Designing a nanobody against a Rap1a/Tai family immunity protein

The surface covered by this nanobody was made of helices and neighbouring loops, including a stretch near the target's C-terminus, and it mixed hydrophobic side chains with polar groups. The target was a Rap1a/Tai family immunity protein from Alcaligenaceae. All structures and binding effects described here were computed, not measured.

Target sequence: MFKKRMMSAAAFAAVMATSYSARADDFSSGNYWLPVCQSTVAAQNMLCLAYVRGVWDGITLHEELSKTAPYFCVPKNVTVGQLKDVFLKYLVDTPRNRHLSGDVLVMTSLMQAFPCKQGGSK

Starting nanobody sequence: QVQLQESGGGLVQPGGSLRLSCAASGFTSSVVQMRWYRQAPGEEREFVAFIIALDDHTNYADSVKGRFTISRDNGKNTLYLQMNSLKPEDTAVYFCVARSLFRPDSWGQGTQVTVSS

The predicted pose of the binder on its target:
Amino acid sequence: MFKKRMMSAAAFAAVMATSYSARADDFSSGNYWLPVCQSTVAAQNMLCLAYVRGVWDGITLHEELSKTAPYFCVPKNVTVGQLKDVFLKYLVDTPRNRHLSGDVLVMTSLMQAFPCKQGGSK
Amino acid sequence: QVQLQESGGGLVQPGGSLRLSCAASGFTSSVVQMRWYRQAPGEEREFVAFIIALDDHTNYADSVKGRFTISRDNGKNTLYLQMNSLKPEDTAVYFCVARSLFRPDSWGQGTQVTVSS
């Protein structure tokens, strides 16, 4: 039996720091979300749903805090699954924009699918 | 921030045409949508049309659909509203609006359109 020296505490810290930086550099672009939103794997499908919901909630919060007119008008009976399908269709149909951030693409897809024709006045 | 200036309003007979322009300065990548609104005296502002900045997708109020066309120039610094088959009920002050993500909307000062026989 020989030395079983593990990496020093400094080496462990460097490895953990590297992993953290790699995650901070992850682009949530349309190129990332397309395969995630197309997946039949339950965890990836849930990730897509949660992302779309989170972007929607962030835009809605901004609308309330800024007292600005809604950017889009989602009918009451539309589900988050339906919003995901709208986002996924945009990603499929518009490959030239897939490099843009996912939040811009979610917003753009919802503005196209659910325009506010009379309630957007301020 | 974005500064907007409308022009091209005026007096026109029913059935006539008019083209509104909206010059934008300070335009940034945070602008997600450009809009036209109108307001008649004593009334609330009414949506007319929008164009989505990213891909030029357009939408119209039912009252103007087929008569009005929203567009932008190649440099995306000027928004237009082509108004055809004008009616007396189109009489209003027309406002150009730039909508930015996470910032208040930017409004122009408005231009008067009067449709009168």

Residues are numbered sequentially along each chain, without an antibody numbering scheme. In the starting model, the binder's CDR1 lay against target Tyr71 and Met111, while CDR2 covered a patch that included target Tyr90, Thr108, Gln112 and Pro115. CDR3 reached from target His62 across Ala69 to Tyr71 and on to Met107, and the framework met the target's tail. Every edit was made in the binder. Each variant was compared with the parent sequence, the best design up to that point, which was at first the starting nanobody.

1. With I52R in CDR2, predicted affinity was much lower. Binder Ile52 had rested against target Met111 and Gln112, whereas the arginine variant could not be placed reliably on the target. A long, charged side chain probably fitted poorly in a space occupied by a compact, branched one. The edit was dropped.

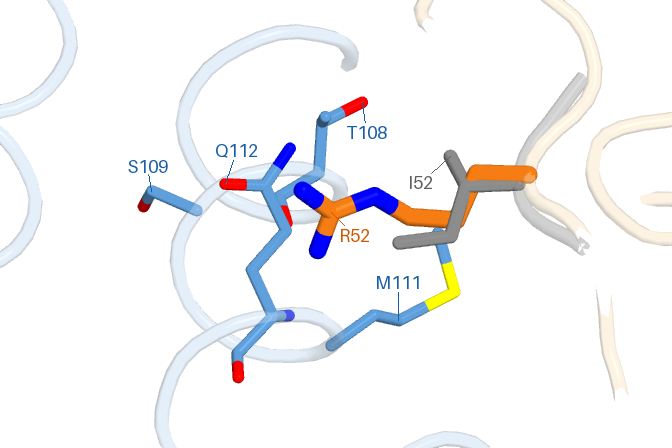
I52R laid onto the earlier design's pose near target Thr108, Met111 and Gln112, with the old side chain gray, the new one orange and target residues blue. These views use one predicted model apiece and draw its polar contacts as dashes; a bond that most other predictions lack is treated as absent in the text.

2. D105G, in CDR3, was predicted to be very harmful and was not kept. Binder Asp105 had only grazed target Thr68, yet the variant had no dependable binding arrangement. So slight a contact does not explain the loss, although glycine may have changed how the loop was held.

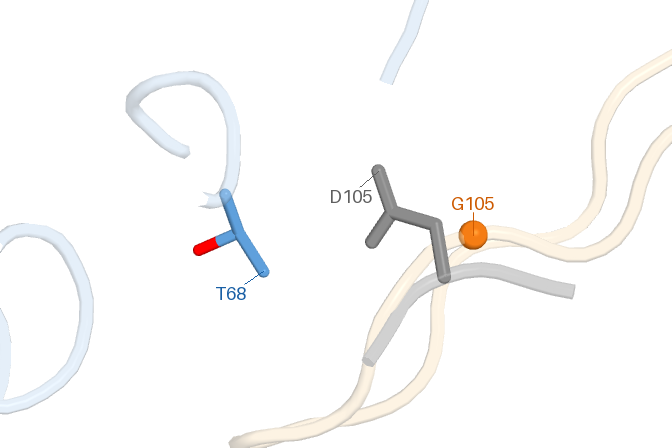
D105G beside target Thr68.

3. Combining R35L, F50V, I52K and R103L decreased predicted affinity sharply, and the set was discarded. In the parent sequence, binder Phe50 lay against target Pro115 and binder Ile52 against target Met111 and Gln112, while both arginines made only marginal contact. The variant's placement was uncertain. Lysine at 52 recalled the arginine of variant 1, but no single edit could be blamed.

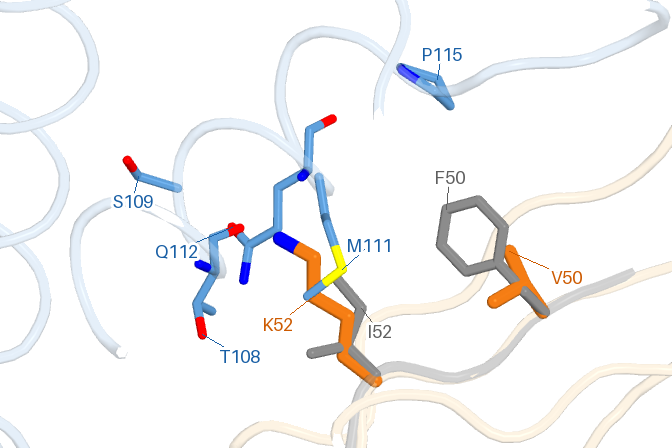
I52K and F50V laid onto the earlier design's pose, with target Met111, Gln112 and Pro115.

4. D105L gave a much lower predicted affinity and was rejected. Exchanging the aspartate at the edge of target Thr68 for a bulky hydrophobic residue left no trustworthy model of the complex. Both glycine and leucine had now fared badly here, for reasons that the direct contacts did not reveal.

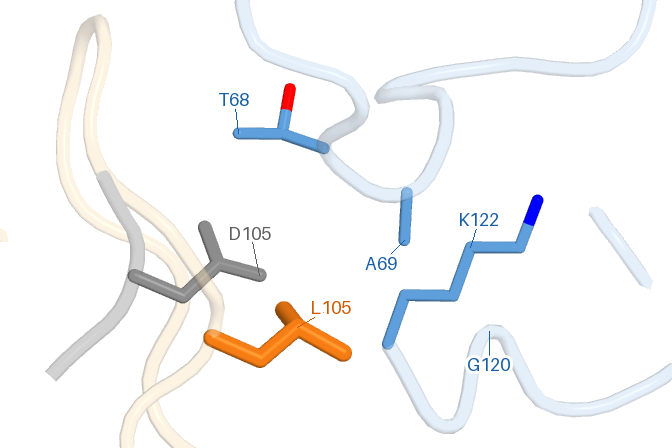
D105L with target Thr68, Ala69, Gly120 and Lys122.

5. The CDR2 edit H57F was predicted to be harmless, leaving affinity about the same. Phenylalanine lay against target Gln112 as histidine had, and binder Phe47 in the framework gained contact with target Gln118. A flat ring seemed sufficient at this position, with or without histidine's polar nitrogens. The parent sequence stayed as it was.

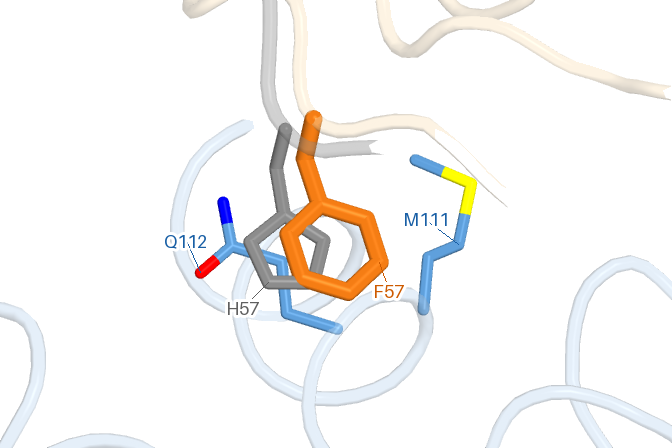
H57F next to target Met111 and Gln112.

6. Together, F50L, D55L, L101Q and F102H were predicted to be strongly harmful. Binder Asp55 had hydrogen-bonded to target Tyr90 and Gln112, which a leucine side chain cannot do. Binder Phe50, Leu101 and Phe102 had covered target Pro115, Met107 and His62, respectively. With all of these altered, no convincing complex emerged, and the loss could have come from several places. None of the edits was retained.

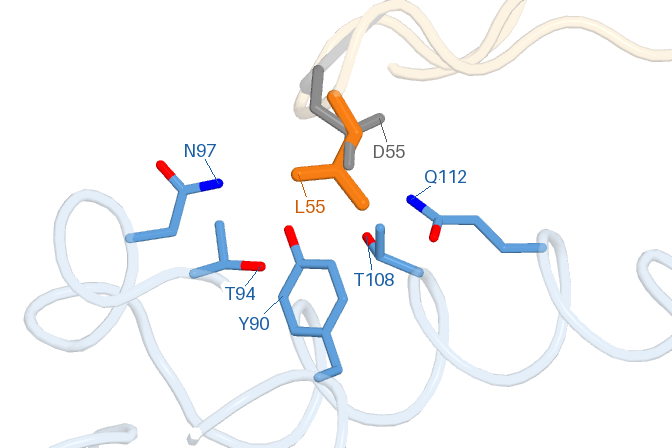
D55L laid onto the earlier design's pose, with target Tyr90, Asn97 and Gln112.

7. Predicted affinity decreased steeply with Q33V in CDR1, which was set aside. Binder Gln33 had leaned on target Met111, and the valine variant found no well-defined position on the target. Valine is shorter, branches close to the backbone and has no amide, so it may have lacked the reach or polarity that this site needed.

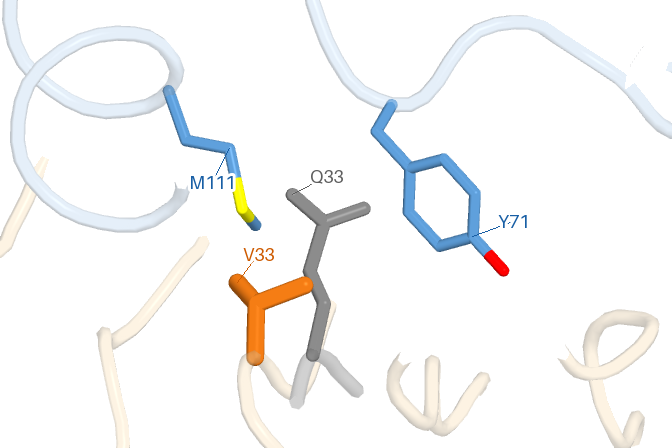
Q33V near target Tyr71 and Met111.

8. For V32Y, also in CDR1, predicted affinity was far lower. Binder Val32 had sat against the ring of target Tyr71, and with tyrosine in its place the complex could not be modelled reliably. A plausible reading is that there was too little room for another large ring. Valine stayed.

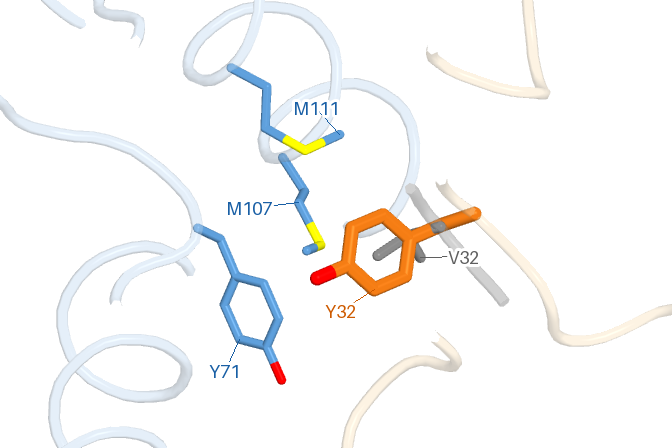
V32Y with target Tyr71, Met107 and Met111.

9. P104G, in CDR3, increased predicted affinity. Binder Pro104 had made no consistent contact, and glycine only brushed target Thr68 and Tyr71. Elsewhere, binder Arg35 gained a hydrogen bond to the backbone of target Cys116, binder Asn59 bonded to target Lys117, and binder Tyr37 met target Gly119. Contacts from binder Gln33 to target Met111 and from binder Leu54 to target Asn97 were lost. Removing proline's backbone constraint may have let the nanobody settle better against the target's tail. This variant became the parent sequence.

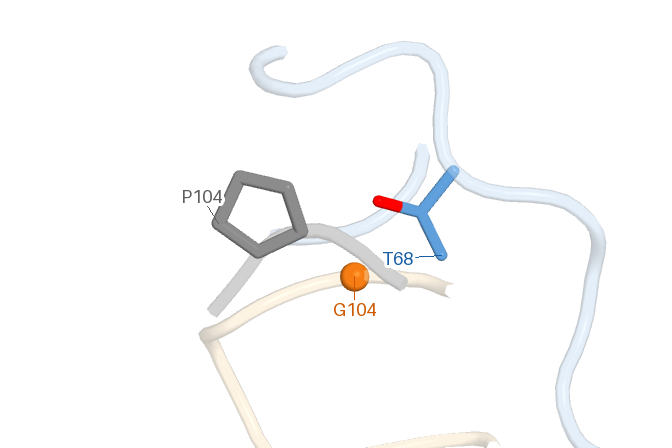
P104G beside target Thr68.

10. The set D55N, R99Q, S100R and F102A was predicted to be very harmful and was not carried forward. Binder Asn55 kept the hydrogen bond to target Gln112 but lost the one to Tyr90. Binder Gln99 still bonded to the backbone of target Ala69 and Pro70, though it no longer lay against Ala69. Binder Arg100 preserved the main-chain bond to target Tyr71, and Ala102 made only faint contact. The lost Tyr90 bond was one possible cause, but it was not isolated.

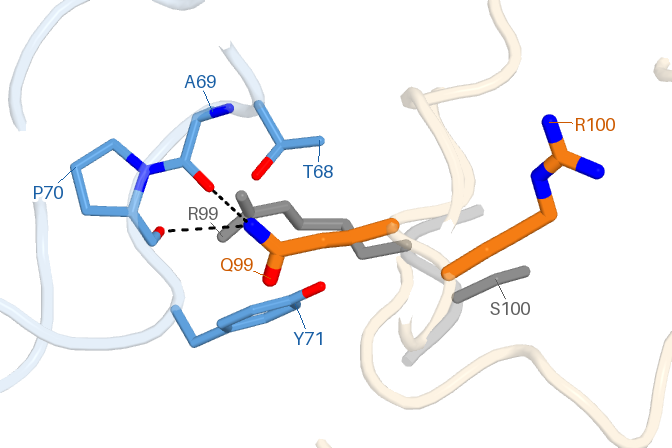
R99Q and S100R along target Thr68, Ala69, Pro70 and Tyr71.

11. With D55E, S100A, L101N and G104S, predicted affinity was much lower. Binder Glu55 kept the bond to target Tyr90 and traded the one to Gln112 for a bond to Asn97 and a salt bridge with Arg96. Binder Asn101 bonded to target Asp103, while Ala100 kept its backbone bond and Ser104 remained peripheral. However, the nanobody moved, separating binder Arg35 and Tyr37 from their partners at target Cys116, Gly119 and Gly120. The new polar contacts apparently did not compensate, and the parent sequence was kept.

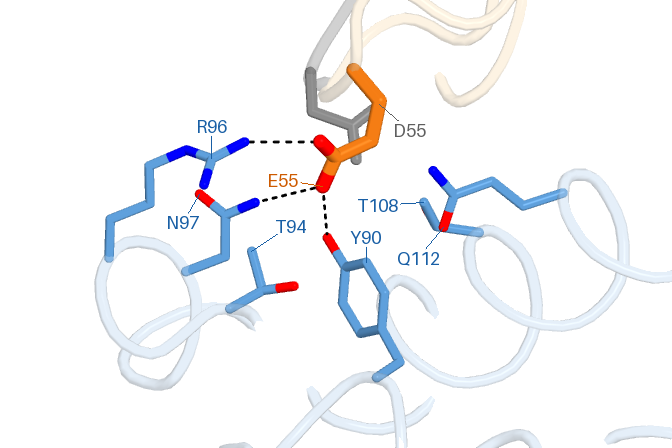
D55E with target Tyr90, Arg96, Asn97 and Gln112.

12. R99L, in CDR3, left predicted affinity essentially unchanged. Leucine stayed against target Tyr71 but gave up arginine's hydrogen bonds to the backbone of target Ala69 and Pro70. Binder Arg35 switched from the backbone of target Cys116 to that of Pro70, and binder Gln33 bonded to the backbone of target Tyr71 and regained Met111. These neighbours seemed to make up for the missing arginine. The edit was not adopted.

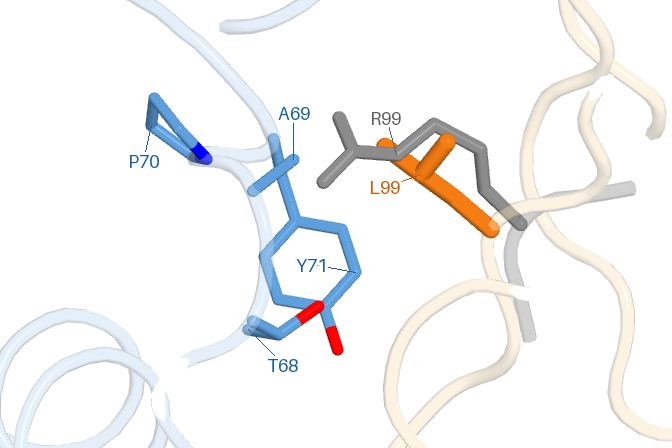
R99L along target Thr68, Ala69, Pro70 and Tyr71.

13. R35Y, R99K, S100N and F102R together decreased predicted affinity and were dropped. Binder Tyr35 and Asn100 maintained the bonds to target Cys116 and Tyr71, respectively. Binder Lys99 held only the backbone of target Pro70, and Arg102 had no lasting contact. Binder Asn59 also lost target Pro115 and Lys117, although binder Tyr37 found new partners in the tail. Thinner coverage of the Tyr71 loop and Pro115 may have contributed.

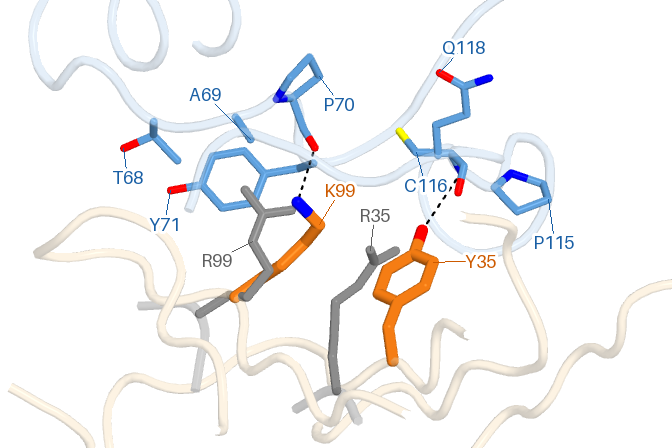
R99K and R35Y with target Ala69, Pro70, Tyr71 and Cys116.

14. G104R was predicted to be helpful. The arginine only skimmed target Ser66, Lys67 and Thr68, so its own contacts explained little. Binder Gln33 gained a hydrogen bond to the backbone of target Tyr71 and contact with Met111, and binder Arg45 reached target Lys122, while binder Arg99 let go of target Ala69. The benefit was probably indirect, through the seating of nearby residues. This variant became the new parent sequence.

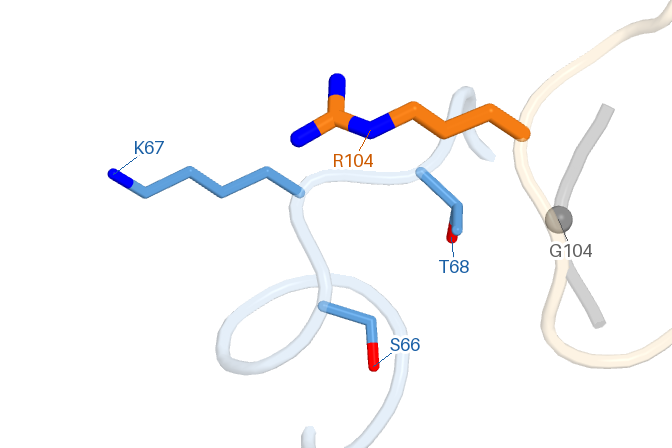
G104R near target Ser66, Lys67 and Thr68.

15. Predicted affinity was lower after R104L, so arginine was retained. Leucine made only glancing contact with target Ser66, and the bond from binder Gln33 to the backbone of target Tyr71 disappeared. This polar rim probably offered little to a hydrophobic side chain, and position 104 again appeared to act through other residues.

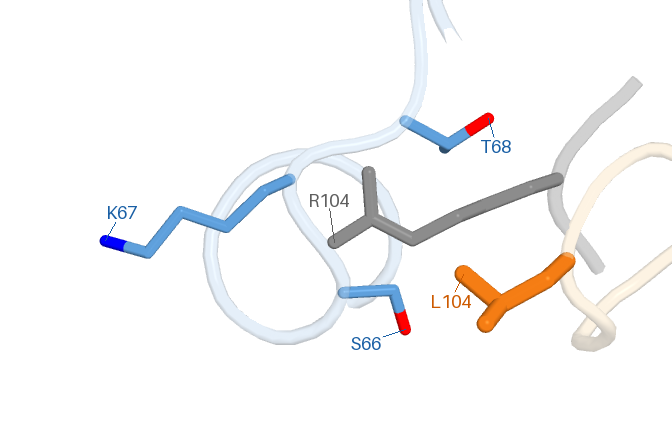
R104L near target Ser66, Lys67 and Thr68.

16. The CDR2 edit N59R caused a large decrease in predicted affinity and was rejected. Binder Asn59 had rested on target Pro115 and hydrogen-bonded to Lys117. With arginine, the binding arrangement became uncertain. Putting a larger, positively charged side chain beside that lysine could have caused both crowding and repulsion.

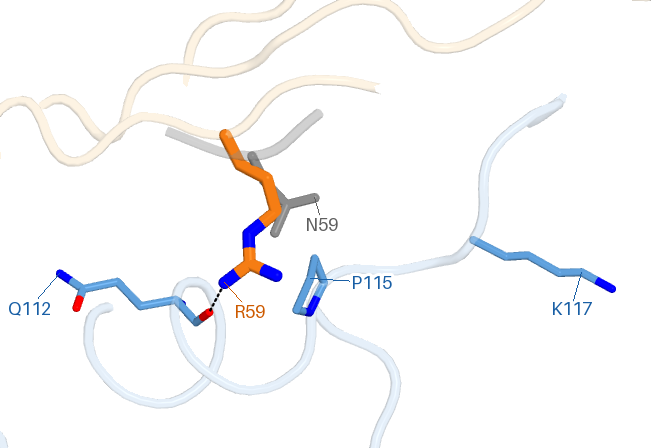
N59R with target Gln112, Pro115 and Lys117.

17. Q33A, R99V, F102A and R104Y, made together, were predicted to be severely harmful. In the parent sequence, binder Gln33, Arg99 and Phe102 all engaged target Tyr71, and they also reached Met111, Pro70 and His62, respectively. Shortening them together, alongside the tyrosine at the rim, gave no credible placement. Too much support around one loop may have been removed at once, though the individual effects remained unknown. The parent sequence was unchanged.

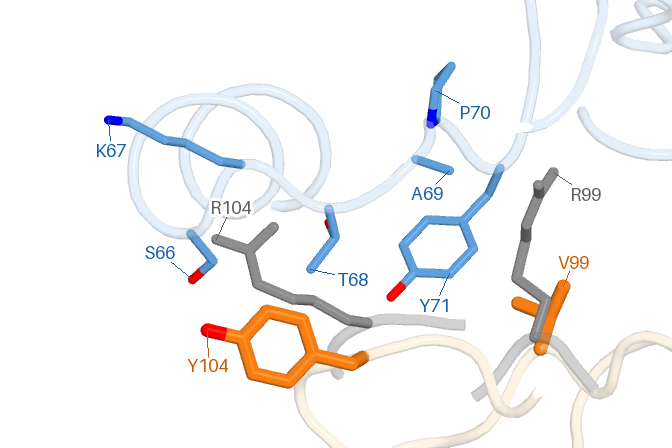
R104Y and R99V laid onto the earlier design's pose, along target Ser66 to Tyr71.

18. With I52T, H57F, R104G and D105A, predicted affinity was higher. Binder Thr52 gave up contact with target Met111 but stayed against Gln112 and hydrogen-bonded to it, while binder Phe57 covered the same glutamine. Binder Gly104 grazed target His62, and Ala105 had no regular partner. The nanobody shifted, and binder Arg35 and Tyr37 now bonded to the backbone of target Gly119 and Ser121, while the bonds from binder Gln33 to target Tyr71 and from Arg35 to target Cys116 were lost. Threonine's compact shape and hydroxyl plausibly suited Gln112, but the gain belonged to the whole set, all of which was kept. In this setting, Asp105 proved replaceable.

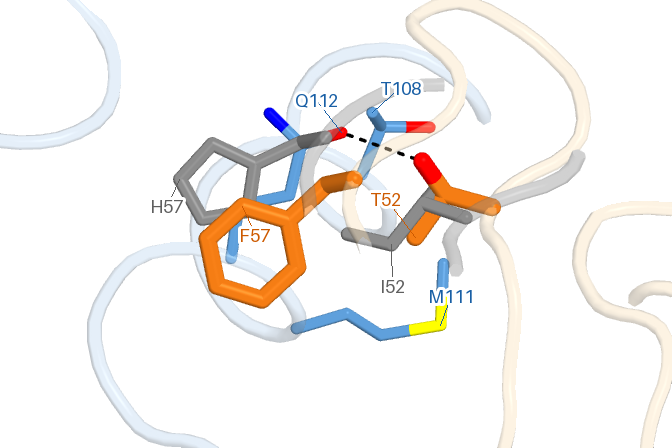
I52T and H57F with target Thr108, Met111 and Gln112.

Variant 18 was the best design overall, with a much higher predicted affinity than the starting nanobody and a confidently modelled interface. It differed from the start by I52T, H57F, P104G and D105A.

Final sequence: QVQLQESGGGLVQPGGSLRLSCAASGFTSSVVQMRWYRQAPGEEREFVAFITALDDFTNYADSVKGRFTISRDNGKNTLYLQMNSLKPEDTAVYFCVARSLFRGASWGQGTQVTVSS

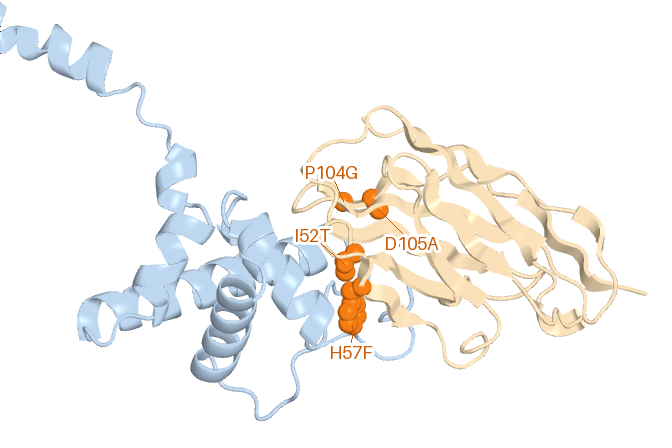
The whole final complex, with the target pale blue, the binder pale orange and the side chains that differ from the start shown as orange spheres.

The predictions favored a binder that combined hydrophobic contact with well-placed hydrogen bonds. Around target Gln112, the best design had a compact threonine at binder position 52, a flat ring at 57, and Asp55 bonding to target Tyr90, Asn97 and Gln112. Around target Tyr71, Met107 and Met111, the preferred residues were a small hydrophobic Val32 and the longer, polar Gln33. Binder Arg99 and the backbone of Ser100 held the Tyr71 loop, although leucine was tolerated at 99.

Hydrophobic binder residues filled out the interface, with Phe50 on target Pro115, Leu54 on Leu100 and Thr108, Leu101 on Val104 and Met107, and Phe102 on Gly58, Ile59 and His62. None was edited alone, so their importance rests mainly on the modelled contacts. Binder Arg35, Tyr37, Arg45 and Asp62 supplied hydrogen bonds to the target's tail, largely through its backbone.

The predictions disfavored arginine at binder positions 52 and 59, tyrosine at 32 and valine at 33. At 104, glycine or arginine was favored over proline, and arginine over leucine. At 105, glycine and leucine were disfavored, while alanine was accepted alongside other edits. These two CDR3 positions scarcely met the target yet changed predicted affinity, so they are best judged by their effect on the whole interface.